# Swaps in a minibinder against a UDP N-acetylglucosamine O-acyltransferase

The target is a UDP N-acetylglucosamine O-acyltransferase C-terminal domain-containing protein from a Gammaproteobacteria bacterium.

Target sequence: MAHDCVLGDDVVMANFASLAGHVRVGSHVTMAGFSGAHQFCRIGDYGFVGIYAGITRDVPPYVLVAGQPPRPRGVNVIGLRRHGFTPPQRANIERAYRTLYRKELSRAEATEIIAEAAREQPELTPMTEFLAESGRGLLR

Starting binder: MPKVAVKVKRKGDLLIINLKDLNTGETEEVTADIDDDEYTPENLEKLIKMLVRLFVGDYPEYPVEYEVVSIEED

This is the structural model for those sequences.
């Protein structure tokens, strides 16, 4: 692990998973074997970075990324259920994921929609807060 | 003896993966986006291996034995 990284609680780093400098890792993130994060990347709470995946962009909360090159695959529903997210909460998070990645919306447009939904669905607040901050751009 | 039974269905660029823990009977359904050029036996195997590891325990340091019972495509 390189210098000046910040890790949340209950982060799993499997064999040879590595972080470059100044990486921010949220709580309940899993970095699978041989995965890595480039300098200044952010990985949000409950994010999952798949085997051999080297990310160079930010991974929002709840998102599972996998492949070479890594791409967003969906929501880490298994991790969410394990940590007490209810079926409606997980459905709301999946809808937000689709808004962000699968509706052909700009980041700004998607962020507005998700932020409005977060007024009634507080489980979305980590995602809205993540999207409001600058970073390396979103992994796509 | 496999610990997880896996069923895969593909609908366009969406994978629907159903997992069943054969010891506990617990089930989970996971959806994953995958393009045509990424839909290969190797990528599917990698994805399934990761999901079953996450499903059985908090991503144990050892692989989880599983069996793919069916693969269906629309």
């Amino acid at each position: 692990m390189a210098h000046d990284c910040v890790l949340g609680d209950d982060v799993v780093m499997a064999n040879f998973a590595s972080l470059a400098g100044h990486v921010r890792v949220g709580s309940h993130v899993t970095m699978a074997g041989f995965s890595g994060a480039h300098q200044f990347c952010r990985i949000g709470d409950y994010g999952f970075v798949g085997i051999y995946a080297g990310i160079t962009r930010d991974v929002p909360p709840y998102v599972l990324v996998a492949g070479q090159p890594p791409r967003p695959r969906g929501v880490n529903v298994i991790g969410l259920r394990r940590h007490g997210f209810t079926p409606p909460q997980r459905a709301n998070i999946e809808r937000a994921y689709r808004t962000l990645y699968r509706k052909e919306l700009s980041r700004a447009e998607a962020t507005e929609i998700i932020a409005e939904a977060a007024r009634e669905q507080p489980e979305l607040t980590p995602m809205t807060e993540f999207l409001a901050e600058s970073g390396r751009g979103l992994l796509r | 003896m496999p610990k997880v039974a896996v069923k895969v269905k593909r609908k366009g660029d969406l994978l629907i993966i159903n997992l069943k823990d054969l010891n506990t009977g617990e089930t989970e359904e996971v959806t994953a986006d995958i393009d045509d050029d990424e839909y290969t036996p190797e990528n599917l195997e990698k994805l399934i291996k990761m999901l079953v590891r996450l499903f059985v325990g908090d991503y144990p340091e050892y692989p989880v034995e599983y069996e793919v019972v069916s693969i269906e495509e629309d």

Every structure and binding outcome here is computed, with nothing measured.

## E38K, L54K, F55M

Do these swaps strengthen or weaken the complex relative to the parent, the best design so far?

Prediction: They weaken it greatly. In the parent, loop residue Glu38 pairs with target Arg71 and Arg73, helical Leu54 rests against target Phe48 and Ile78, and Phe55 grazes the target. The candidate cannot be placed reliably; its lysines may be repelled by the arginine-rich surface.

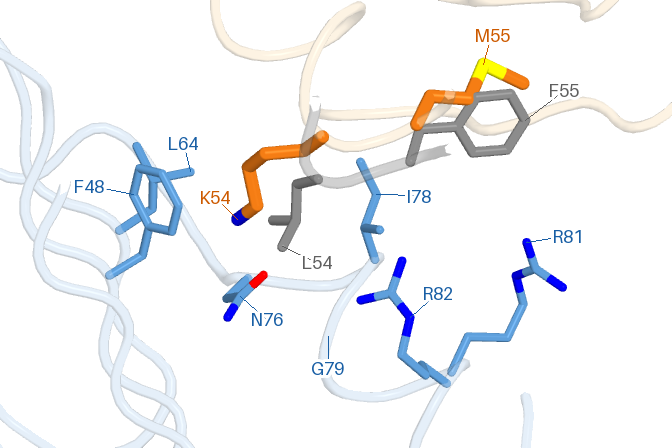
L54K and F55M overlaid on the parent's pose near target Phe48, Ile78 and Arg82, with old side chains gray, new ones orange and target residues blue. The close-ups each come from a single predicted structure, whose polar contacts are dashed; the description keeps to bonds found in a majority of the models.

## M50F, G57S, Y59D

Is it true that these swaps leave binding unaffected?

Prediction: No, it drops sharply. The binder shifts. Helical Met50 lay against target Phe48, Gly50 and Ile51, whereas phenylalanine only brushes Arg73. Loop residue Tyr59 covered target Ala14, Thr30, Ala32 and Phe48; neither Asp59 nor Ser57 holds a contact. Two largely nonpolar patches are vacated together.

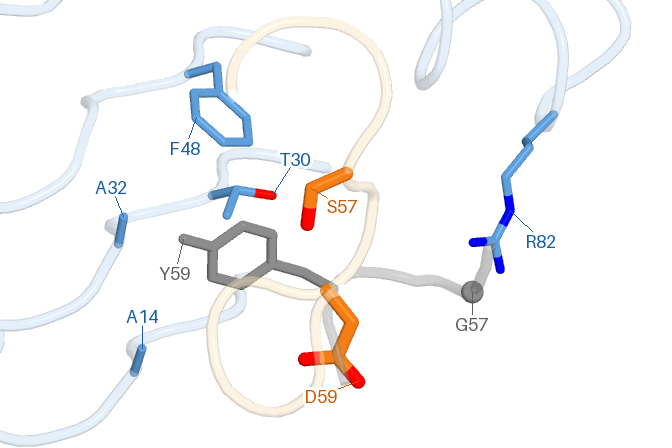
Y59D and G57S with target Ala14, Thr30, Phe48 and Arg82.

## A32E, F55Q, Y59M

Do these swaps do anything to binding?

Prediction: Yes, they weaken it severely. No dependable pose emerges. Binder Ala32 and Phe55 had only glancing contacts, so losing Tyr59's broad ring is a plausible cause, though disturbed folding could contribute.

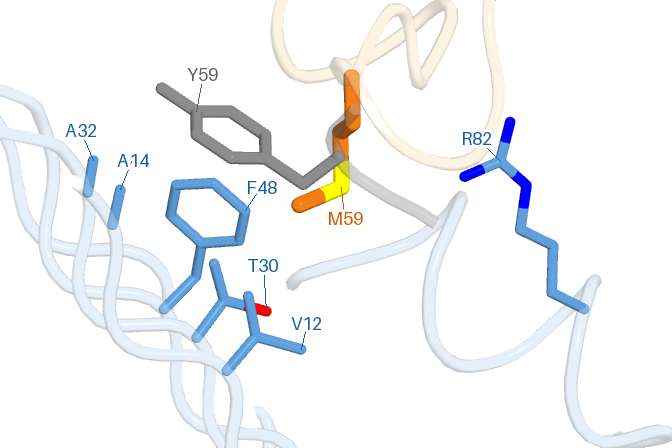
Y59M with target Ala14, Thr30, Ala32 and Phe48.

## V52A, Y59D

Would this pair tighten or loosen the grip?

Prediction: Loosen it considerably. Binder position 52 stays off the target, while Asp59 gives up all the tyrosine's packing. A small, charged group probably suits that patch poorly, although Ala52 might also unsettle the helix.

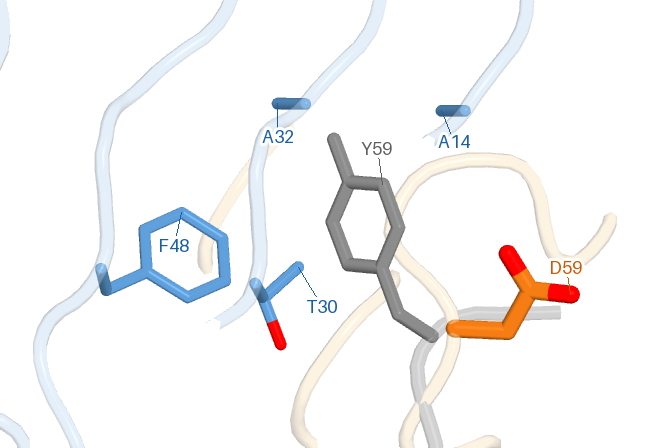
Y59D with target Ala14, Thr30, Ala32 and Phe48.

## T31N, E38A

Would dropping this candidate mean missing a better binder?

Prediction: No, binding declines steeply. Binder strand position 31 is marginal with either residue. Ala38, however, cannot form the salt bridges to target Arg71 and Arg73, suggesting that this loop needs its acid.

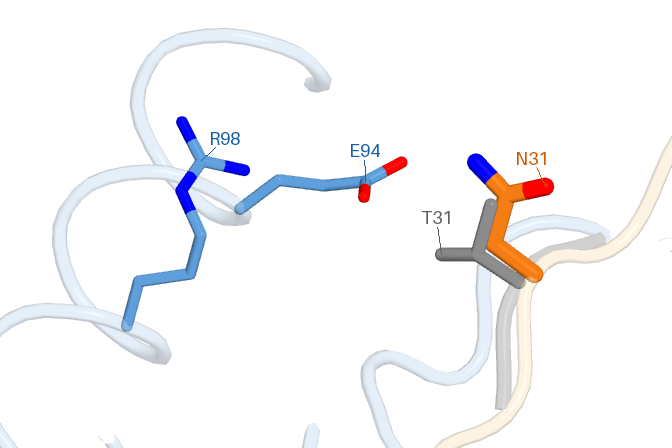
T31N with target Glu94 and Arg98.

## E28R, L54F

How do these swaps change affinity?

Prediction: They probably lower it greatly. The binder's Glu28, on a strand, touched target Ile78 and paired with Arg81. Arginine reverses that charge, and Phe54 may crowd target Phe48 and Ile78. Without a trustworthy pose, both explanations remain guesses.

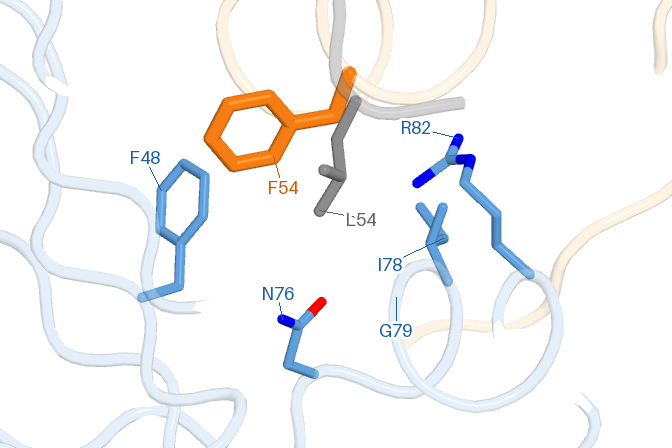
L54F overlaid on the parent's pose near target Phe48, Asn76 and Ile78.

## A32L, L47W

Does this pair strengthen or weaken the complex?

Prediction: It strengthens it. Binder Ala32 only skimmed target Arg73, and helical Leu47 had no lasting contact. Leu32 now reaches target Leu64 and Arg73, while Trp47 lies against Ala66 and Arg73. The larger side chains likely fill spare room, exploiting arginine's hydrocarbon stem. This candidate becomes the parent.

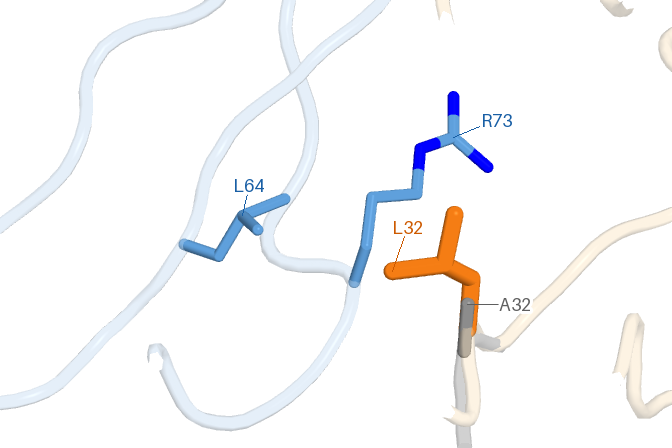
A32L with target Leu64 and Arg73.

## E38D, M50I

Is it true that this pair leaves binding unaffected?

Prediction: No, it drops. Binder Asp38 preserves both salt bridges, but Ile50 loses methionine's contact with target Gly50, and binder Leu32 leaves target Leu64. Branched isoleucine may fit less well than flexible methionine.

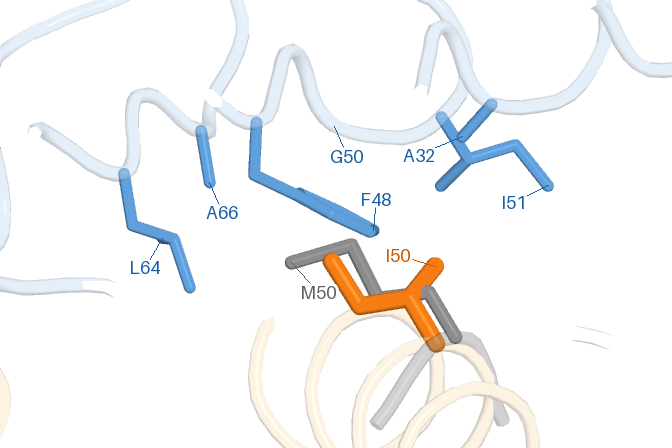
M50I with target Phe48, Gly50 and Ile51.

## E28Y, F55M

Do these swaps do anything to binding?

Prediction: Yes, they weaken it greatly. Binder Tyr28 touches target Ile78 and Arg81 but forfeits the salt bridge, a likely cost. Met55 keeps phenylalanine's backbone hydrogen bond to target Arg82, although neighboring Leu54 loses its own.

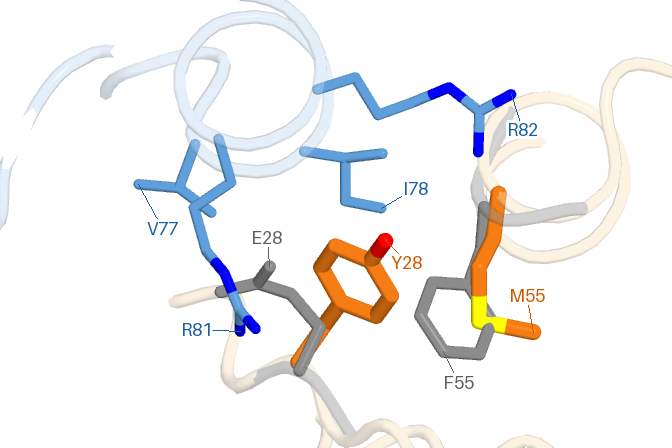
E28Y and F55M with target Ile78, Arg81 and Arg82.

## E28Q, F55R

Would this pair tighten or loosen the grip?

Prediction: Loosen it. Neutral Gln28 touches target Arg81 without a salt bridge and leaves Val77 and Ile78. Arg55 meets target Ile78 but loses the bond to Arg82. Both swaps make the binder more positive near arginines, which is probably unfavorable.

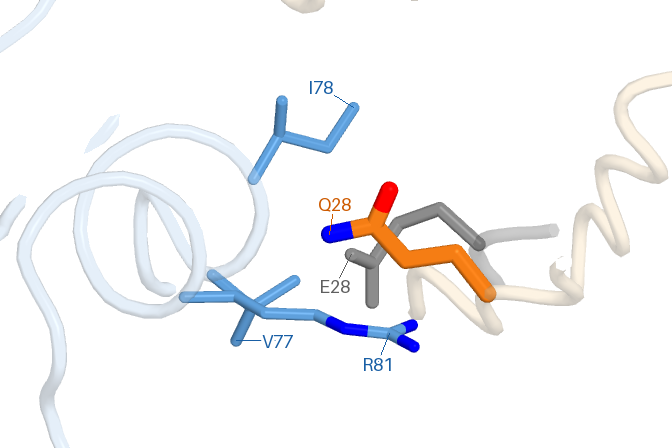
E28Q with target Val77, Ile78 and Arg81.

## E26S, D33L

Would dropping this candidate mean missing a better binder?

Prediction: No, binding declines. Binder position 26 has no stable contact in either design. On the same strand, Leu33 retains the backbone bonds to target Arg73 but sacrifices aspartate's hydrogen bond to Tyr97 and salt bridges to Arg98 and Arg102. The backbone apparently does only part of the job.

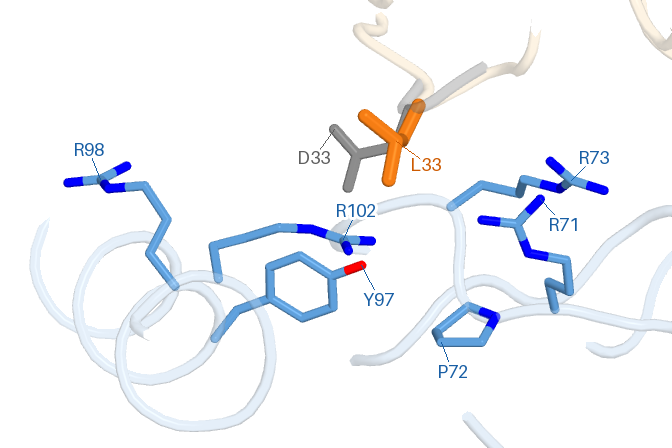
D33L with target Arg73, Tyr97, Arg98 and Arg102.

## E38D, W47Q

How do these swaps change affinity?

Prediction: They probably lower it sharply. Binder Asp38 pairs with target Arg73 but misses Arg71 here. Gln47 scarcely reaches target Ala66, where tryptophan covered both Ala66 and Arg73, so the missing ring likely matters.

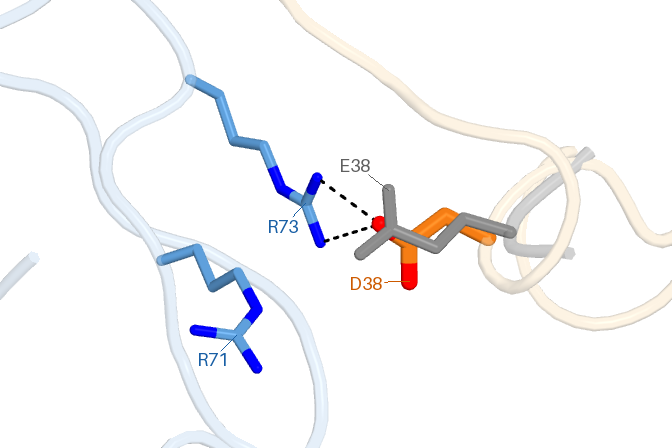
E38D with target Arg71 and Arg73.

## K46R, W47L, M50F

Do these swaps strengthen or weaken the complex?

Prediction: They weaken it greatly. In the binder's helix, Lys46 lay against target Ile51 and Tyr52 and hydrogen-bonded to Gln68; arginine merely touches Gly67 and Gln68. Leu47 loses target Arg73, and Phe50 trades Ile51 for Leu64 and Ala66. The new contacts seem poor compensation.

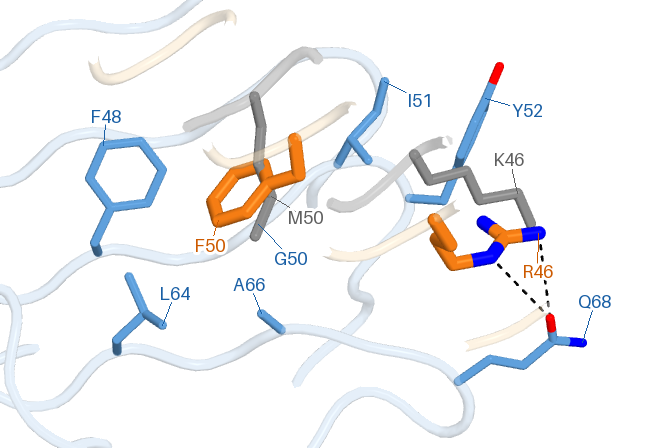
M50F and K46R with target Phe48, Ile51, Tyr52 and Gln68.

## E38D, L54Q, D58G

Is it true that these swaps leave binding unaffected?

Prediction: No, it rises. Binder Asp38 keeps both salt bridges. Gln54 preserves leucine's packing on target Phe48 and Ile78 and its backbone bond to Arg82, adding a hydrogen bond to Asn76. Gly58 surrenders a salt bridge to target Arg82 but may relax the loop. No swap can take sole credit, and all three pass into the new parent.

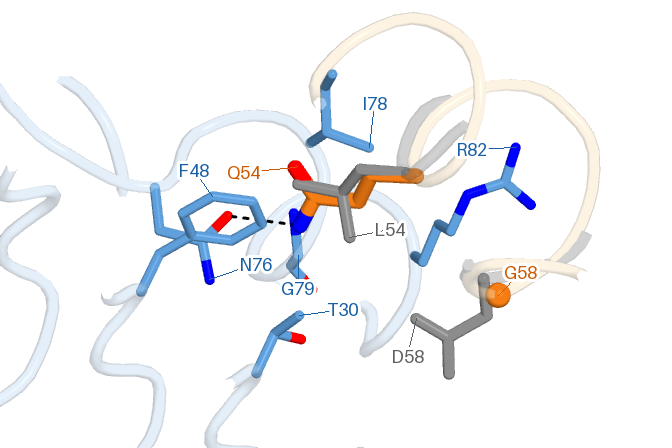
L54Q and D58G with target Phe48, Asn76, Ile78 and Arg82.

## F55L, V68I

Does this pair do anything to binding?

Prediction: Yes, it weakens it severely. Binder Leu55 exchanges the backbone bond to target Arg82 for contact with Ile78, while strand position 68 stays off the target. The binder shifts, pulling its Glu28 and Val30 off target Ile78, perhaps because its own core repacks.

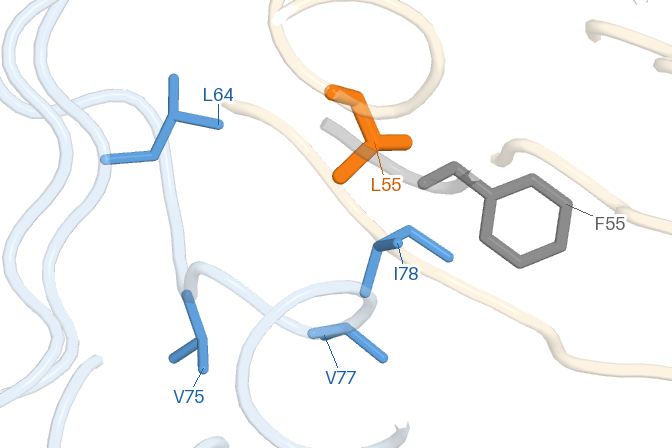
F55L near target Leu64, Val77 and Ile78, with the parent overlaid on the new pose.

## E29T, V56A, G57S

Would these swaps tighten or loosen the grip?

Prediction: Neither, likely. These binder positions at most graze target Val77 or Arg82, before and after. Elsewhere, binder Glu26 gains a salt bridge to target Arg81 while Gln54 loses its bond to Asn76, so gains and losses may cancel. The parent stays.

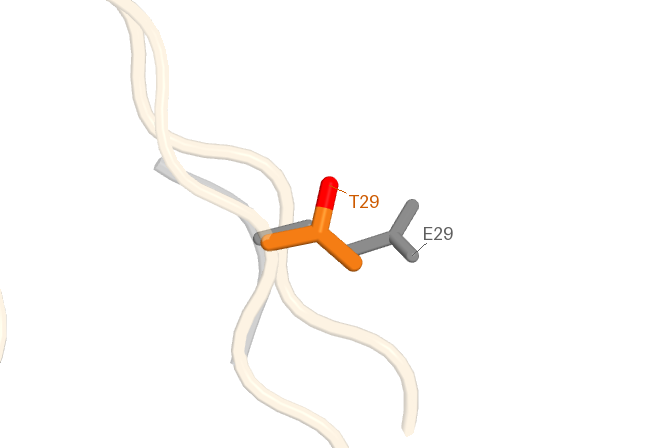
E29T, with no target residue near enough to be drawn.

## The resulting design

The best design carries A32L, E38D, L47W, L54Q and D58G. It has a confidently modelled interface and is predicted to bind far better than the starting binder.

Final sequence: MPKVAVKVKRKGDLLIINLKDLNTGETEEVTLDIDDDDYTPENLEKWIKMLVRQFVGGYPEYPVEYEVVSIEED

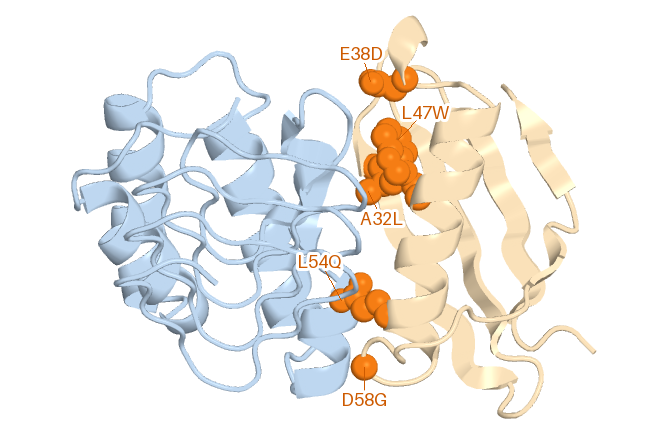
The final complex, with the target pale blue, the binder pale orange and changed side chains as orange spheres.

## What this target wants

The predictions favor acids facing the target's arginines: binder Glu28 at Arg81, Asp33 at Arg98 and Arg102, Asp35 at Arg71, and either acid at position 38 beside Arg71 and Arg73. Binder position 33 also anchors the strand through backbone bonds to target Arg73.

They also favor well-fitted nonpolar packing: binder Val30 against Val77 and Ile78, Leu32 and Trp47 around Arg73, flexible Met50 across Phe48, Gly50 and Ile51, and aromatic Tyr59 over Ala14, Thr30, Ala32 and Phe48. Binder Lys46 and Gln54 combine packing with hydrogen bonds to target Gln68 and Asn76.

Because swaps always come in groups, each warning is an inference. The predictions argue against removing the acids at binder positions 28, 33 or 38, placing lysine or phenylalanine at 54, or replacing Trp47, Met50, Phe55 or Tyr59. Positions 29, 56 and 57 appear more forgiving.